The target is a DOD-type homing endonuclease domain-containing protein: MNKAYVLGALHDGVFRRKTCRIVQKEYEYIKLLQDGIQSLGQKAWIYQEGSSRNLFVVEFSRSFLSGFEVSTQQEKTDYIRGYFDADGGISRNPDVRYYLYFAQKDLADLKQVRKYLMELSMKCGVIHNPSRSTDPNYWRFYVKAESYEHFAQVVGSWHPVKRQFLRMKI

The starting design is a 79-residue minibinder: MVEILKATENEALYRYTSKKGKVYLGLVEISEPDVVDVYLKDAETGKKPKFKSKKDKPDAYFAYSEAYDAWQDIKKKNF

Predicted complex (target, then binder):
Amino acid sequence: MNKAYVLGALHDGVFRRKTCRIVQKEYEYIKLLQDGIQSLGQKAWIYQEGSSRNLFVVEFSRSFLSGFEVSTQQEKTDYIRGYFDADGGISRNPDVRYYLYFAQKDLADLKQVRKYLMELSMKCGVIHNPSRSTDPNYWRFYVKAESYEHFAQVVGSWHPVKRQFLRMKI
Amino acid sequence: MVEILKATENEALYRYTSKKGKVYLGLVEISEPDVVDVYLKDAETGKKPKFKSKKDKPDAYFAYSEAYDAWQDIKKKNF
């Protein structure tokens, strides 16, 4: 666990005045984030929210990431892993076409992670909005099939669910 | 299967046929470099697709990327 990974997992962030928060359905992943952030010397706390209280939140001080910027190839790798673990998509049904994608409401942010992937010699598809008429702020691209093995080896996943499916086609 | 039905410099109309034979019509249009808008319709009804099986939706939407690649190949070969 490192700052680049946490920044990737936070990528479009829910920012309060003094804190950042990451919201996820899987408690096990939120606990992983809490433990990792605390191992770096930063207090982090977990709570639930959502109308049905089906979402878990980890929250921590904005000072944790103050002045941190992604610059090295390793930091770009860790950023992509965090981004994928928090907001990336992967096939979970063996009867469905295997795919790896990134999705984001902020197009510029999505372009940045796509650029980092290409700098790591991974081939990416075109960015698109499959729901333009109903959701103008939903952007997506996929990692091309010829790069699946390279993605799994170089970036991988720390997400307890996604890492299982990442190996499903390797 | 993806078939390009009509192609211009800025958009392509394509037909996607699933393994089960369900037919969709898609439109891919360039909005800016490396970014496209995609519109998908059920070819029989002409309306937004309704998927009976959860496995059919990802394949139908994934086809846009195959359509885009085929479209770029057509543009390169035609000039």

The site centres on the target loop from Gly125 to Ser133. Binder strand 4 runs along it, hydrogen bonding backbone to backbone with target Ile127. The binder helix lies across target Val126, His128 and Tyr142 and reaches a second loop that carries Val96, Arg97 and Tyr99. The surroundings are basic, with target Arg97, Lys111, Arg114, Arg132 and Lys144 each paired with a binder carboxylate. All structures and outcomes here are computed, and nothing comes from a binding measurement.

Trial 1 is P58W, at a proline in the binder helix that rests against target Val96. The swap is predicted to be neutral, so the starting design remains the running best. The tryptophan lies against target Tyr101 instead, and trading one contact for another may leave little net gain.

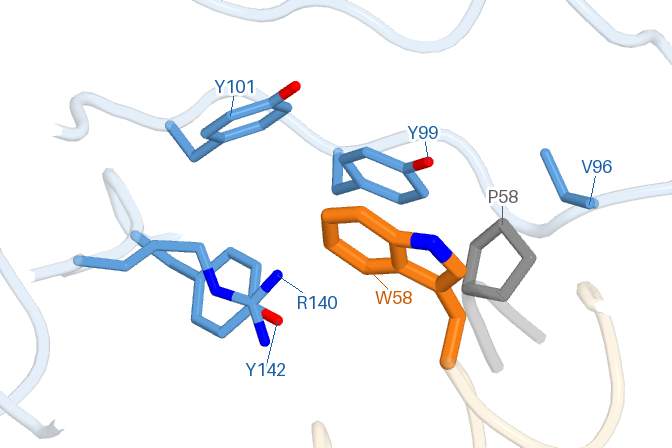
P58W near target Val96, Tyr99 and Tyr101, with the old side chain in gray, the new one in orange and target residues in blue. The close-ups each come from a single predicted structure, whose polar contacts are dashed; only those that persist from model to model count as bonds in the text.

Trial 2, F62W, enlarges a helix residue that sits against target Arg97, Tyr99 and Tyr142. In silico it performs on a par with the running best and is not kept. The indole meets target Tyr98, Tyr101, Arg140, Phe141 and Tyr142, so there seems to be room for a larger ring but no particular reward for it.

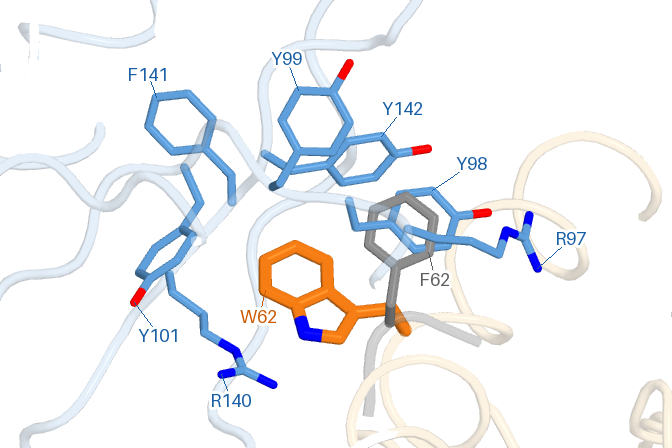
F62W among target Arg97, Tyr98, Tyr99, Tyr101 and Tyr142.

Trial 3 combines V38I and F62K. Binder Val38, on strand 4, touches target His128, while Phe62 has the contacts just described. The pair is predicted to be deleterious and is dropped. No reliable bound arrangement emerges, so the new contacts are unknown. A lysine near target Arg97 could be repelled, but the bulkier isoleucine could also be responsible.

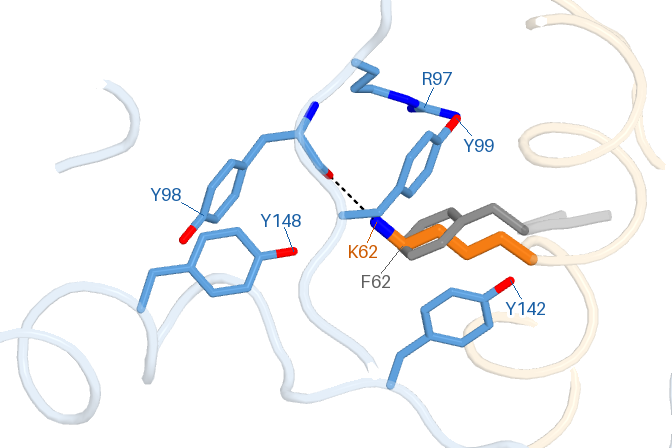
F62K shown with target Arg97, Tyr99 and Tyr142.

Trial 4 is D37E, lengthening the strand 4 aspartate that forms a salt bridge with target Arg132. Predicted binding is essentially unchanged, and the aspartate stays. Glutamate makes the same salt bridge, probably because the flexible arginine can accommodate the extra methylene.

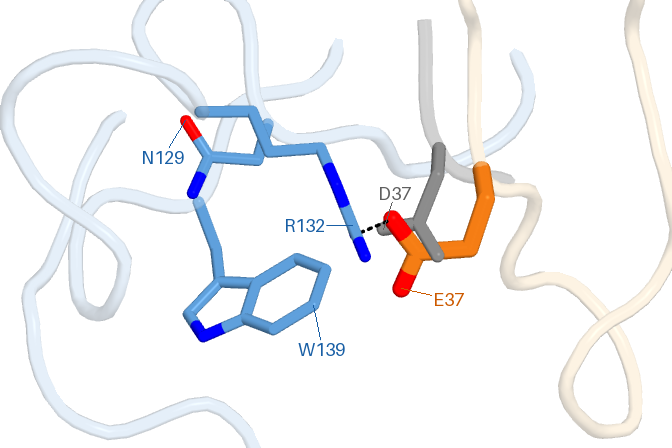
D37E beside target Asn129, Arg132 and Trp139.

In trial 5, D34G removes a binder loop side chain that leans on target Arg114 and pairs with its charge. The backbone of this residue also hydrogen bonds to target Ile127. The swap is predicted to be neutral and is not carried forward. Glycine only grazes target Val126 and Ile127, and binder Pro58 leaves target Val96. A new backbone hydrogen bond between binder Val38 and target Asn129 may offset those losses.

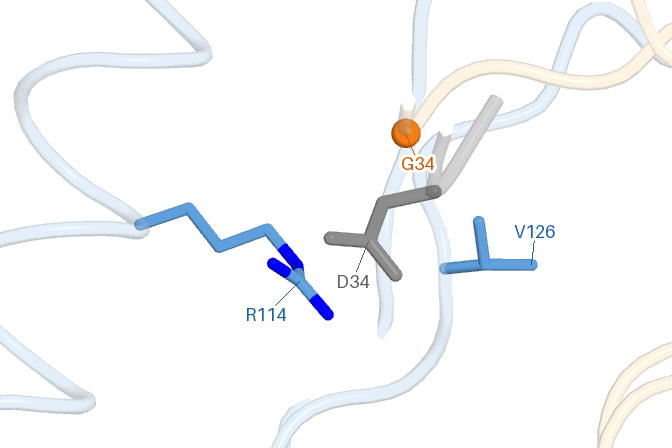
D34G with target Arg114 and Val126.

Trial 6 makes two swaps in the helix, K55L and S65Q. The lysine lies against target Val96, and the serine just brushes target Gly125. This variant is expected to be a stronger binder and becomes the running best. Leu55 contacts target Asp95 and Val96, while Gln65 settles on target Gly125 and hydrogen bonds to the backbone of Val126. Leucine is a natural partner for a valine, and glutamine reaches farther than serine, but this trial alone cannot apportion the credit.

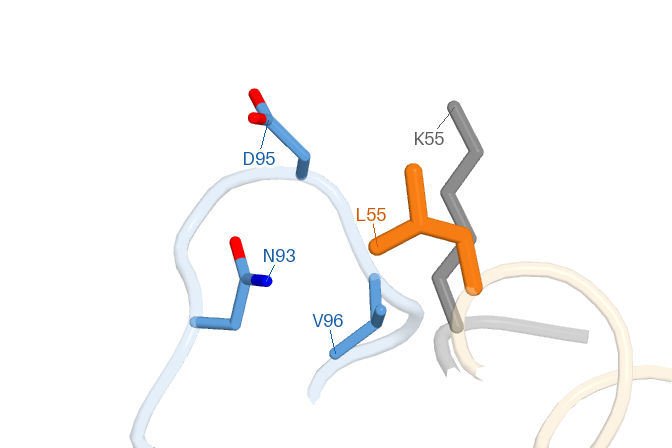
K55L next to target Asn93, Asp95 and Val96.

Trial 7 is Y64M. In the running best, this helix tyrosine touches target Val126, His128 and Tyr142, with hydrogen bonds to His128 and the Val126 backbone. The variant outperforms the running best in silico and takes its place. Methionine keeps the packing against Val126 and His128 without those hydrogen bonds. Binder Val36 and Val38 gain backbone hydrogen bonds with target Asn129, and binder Asp37 packs against target Arg132, although binder Glu66 loses its salt bridge to target Arg97. A slimmer, more flexible side chain may let the binder settle better against the loop.

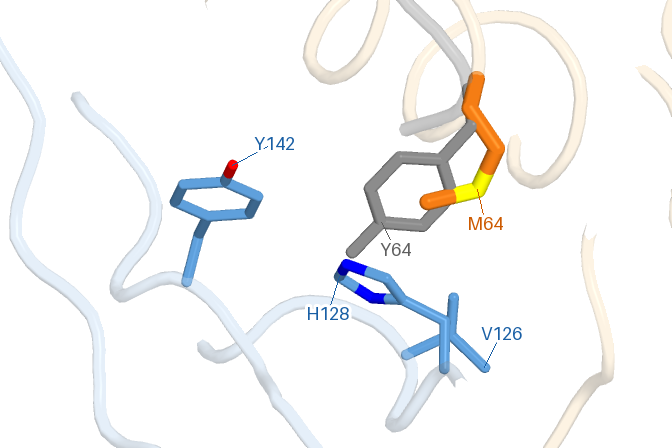
Y64M with target Val126, His128 and Tyr142.

Trial 8, D37N, takes the charge off binder Asp37, which now both lies against target Arg132 and forms a salt bridge with it. The design is predicted to bind about as tightly as before, so the running best stands. Asparagine keeps the packing and hydrogen bonds to the arginine, while the backbone bonds to target Asn129 disappear. A neutral polar partner appears to be enough here.

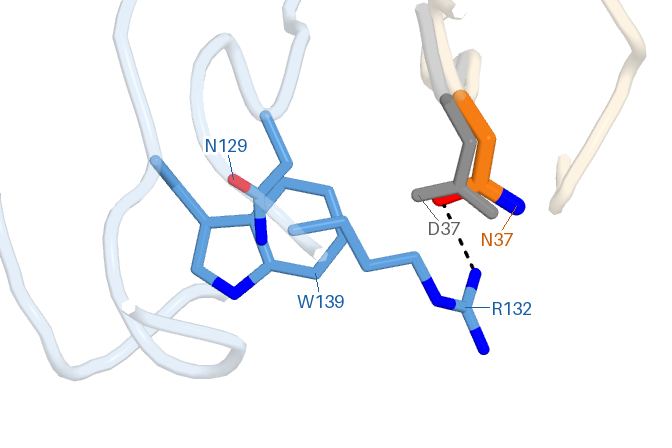
D37N near target Asn129, Arg132 and Trp139.

Trial 9 is the reversion Q65S. At this point the glutamine contacts target Gly125 and Lys144 and hydrogen bonds to the Val126 backbone. The predicted effect is neutral, and Gln65 is retained. Serine makes only glancing contact with target Gly125, Val126 and Tyr142, and binder Pro58 and Tyr61 come away from target Val96 and Tyr142, respectively. This suggests that Leu55 supplies much of the gain in trial 6, though the comparison is now made with Met64 present.

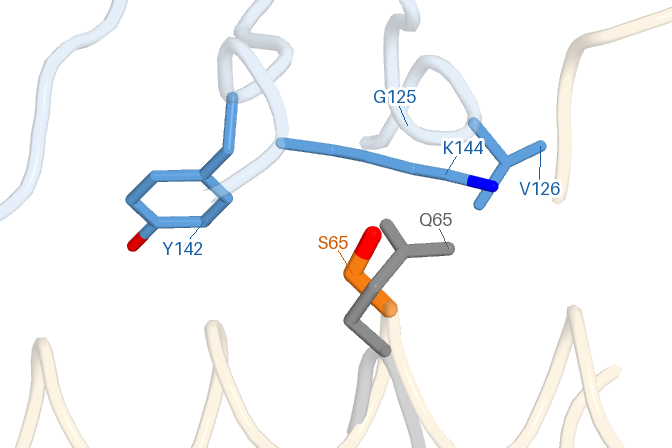
Q65S alongside target Gly125, Val126, Tyr142 and Lys144.

Trial 10, F62E, puts an acid in place of the ring that lies on target Arg97, Tyr99 and Tyr142. It comes out level with the running best in silico, and Phe62 stays. The glutamate forms a salt bridge with target Arg97 and touches Tyr98, so charge pairing plausibly makes up for the lost aromatic packing. That fits the idea of lysine being repelled in trial 3 without proving it.

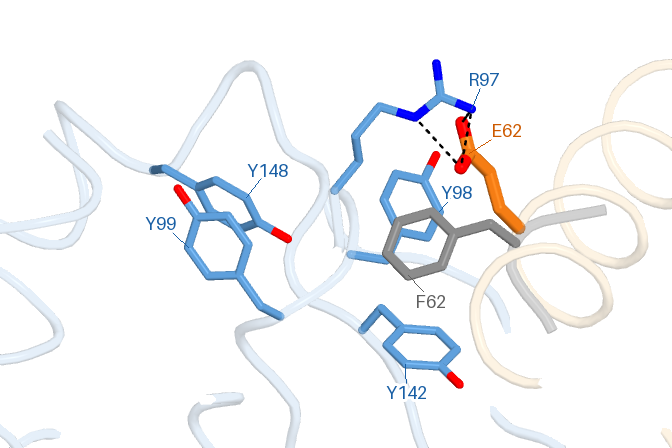
F62E among target Arg97, Tyr98, Tyr99 and Tyr142.

Trial 11 is P58V, at a proline that now touches both target Val96 and Tyr99. The swap is predicted to be beneficial and joins the running best. Valine contacts Tyr99 alone, and the interface shifts elsewhere. Binder Tyr39 and Lys48 gain hydrogen bonds to target Arg132 and Ser133, respectively, and binder Tyr61 meets target His128. Meanwhile binder Val35 leaves target Leu107, and the backbone bonds to target Asn129 are lost. Replacing proline may relax the helix, but tryptophan brings no gain in the starting design, so a compact side chain or the intervening swaps probably matter too.

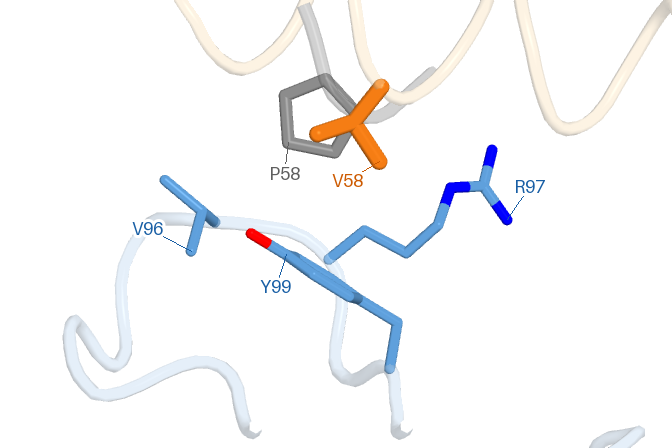
P58V beside target Val96, Arg97 and Tyr99.

In trial 12, D59G removes the helix aspartate that pairs with target Arg97. Expected binding hardly moves, and the swap is set aside. Glycine has no lasting contact with the target, and binder Phe62 also loses touch with Arg97. The salt bridge may be worth little, as is common when water competes for the charges.

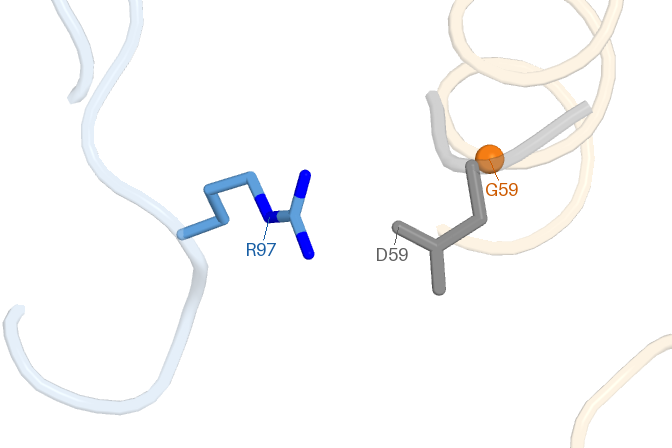
D59G shown with target Arg97.

Trial 13 is Y39M on strand 4, where the tyrosine lies against target Arg132 and hydrogen bonds to it. This swap is predicted to be neutral, leaving the running best as it is. Methionine finds no stable partner on the target, which suggests that the Tyr39 contact is not the main source of the gain in trial 11.

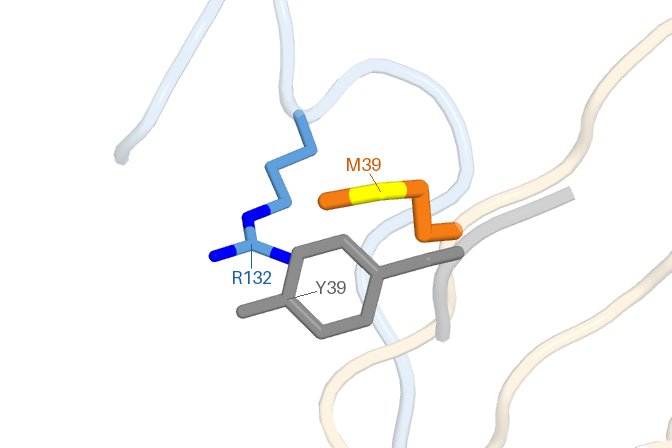
Y39M shown with target Arg132.

Trial 14 pairs M64Y with Q65D. The methionine rests on target Val126 and His128, and the glutamine touches target Gly125 and bonds to the Val126 backbone. The variant is predicted to bind much more weakly and is discarded. Both new residues hydrogen bond to the Val126 backbone, Tyr64 keeps the packing and bonds to His128, and Asp65 forms a salt bridge with target Lys144. Binder Tyr61 loses target His128 and Pro130, while binder Val35 and Val38 pick up target Leu107 and His128, respectively.

These contacts do not explain so large a drop. Trial 7 points to the tyrosine as part of it, and stripping water from a short carboxylate may add a cost, but neither swap is isolated here.

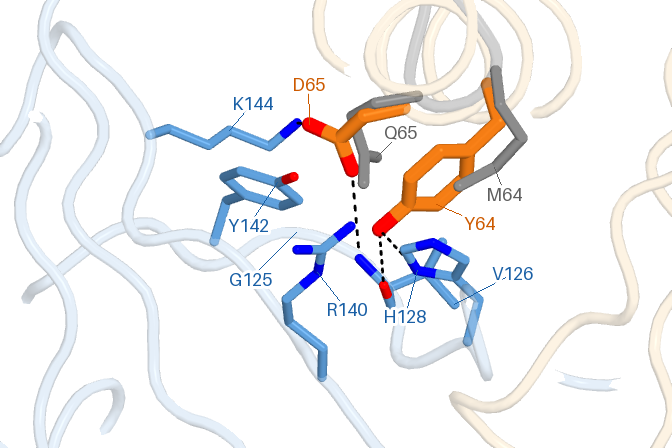
M64Y and Q65D with target Gly125, Val126, His128 and Lys144.

Trial 15 combines E32W and K57R. Binder Glu32, on strand 3, forms a salt bridge with target Lys111, while Lys57 in the helix only skims target Pro130 and Ser131. The pair underperforms the running best in silico and is not adopted. Tryptophan makes little contact with Lys111, arginine stays as marginal as the lysine it replaces, and binder Lys54 gains a hydrogen bond to target Tyr99. The lost salt bridge is a plausible cause, although the swaps are not tested separately.

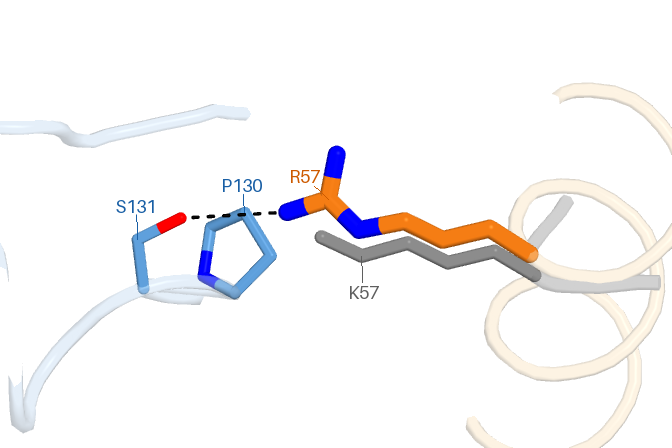
K57R near target Pro130 and Ser131.

The best design overall carries K55L, P58V, Y64M and S65Q: MVEILKATENEALYRYTSKKGKVYLGLVEISEPDVVDVYLKDAETGKKPKFKSKLDKVDAYFAMQEAYDAWQDIKKKNF

It is expected to be a much stronger binder than the starting design, and its interface is modelled with confidence.

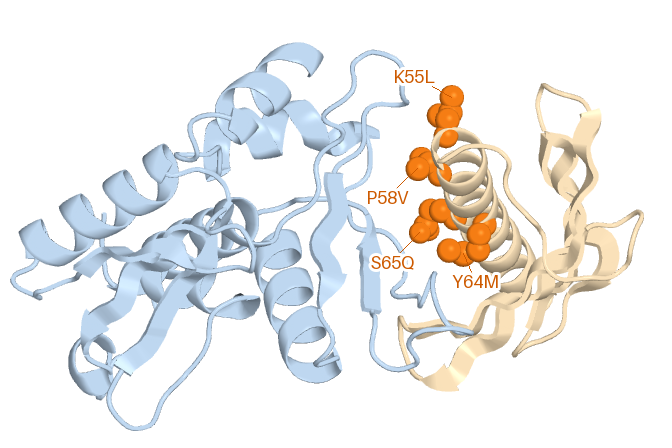
The final complex, with the target in pale blue, the binder in pale orange and the side chains that differ from the start as orange spheres.

For this target, the predictions favor a binder that pairs its backbone with target Ile127 through positions 34 and 36, sets Val35 against target Ile127 and Trp139, and presents modestly sized hydrophobic side chains from its helix. The best supported choices are methionine at 64, over target Val126 and His128, and valine at 58, on target Tyr99. Leucine at 55, against target Val96, has indirect support. Binder Tyr61, Phe62 and Tyr68 complete that face, though position 62 also accepts tryptophan or glutamate, and position 65 takes glutamine or serine.

Around this core, the predictions favor acidic or neutral polar residues facing the target's lysines and arginines. The charges at binder positions 34, 37 and 59 can each be given up singly, whereas Glu32 is safer kept, and Asp69, paired with target Lys144, is untested. The models argue against tyrosine at 64, above all with aspartate at 65, and against the pairs V38I with F62K and E32W with K57R, both of which make the binder more positive against an already basic site.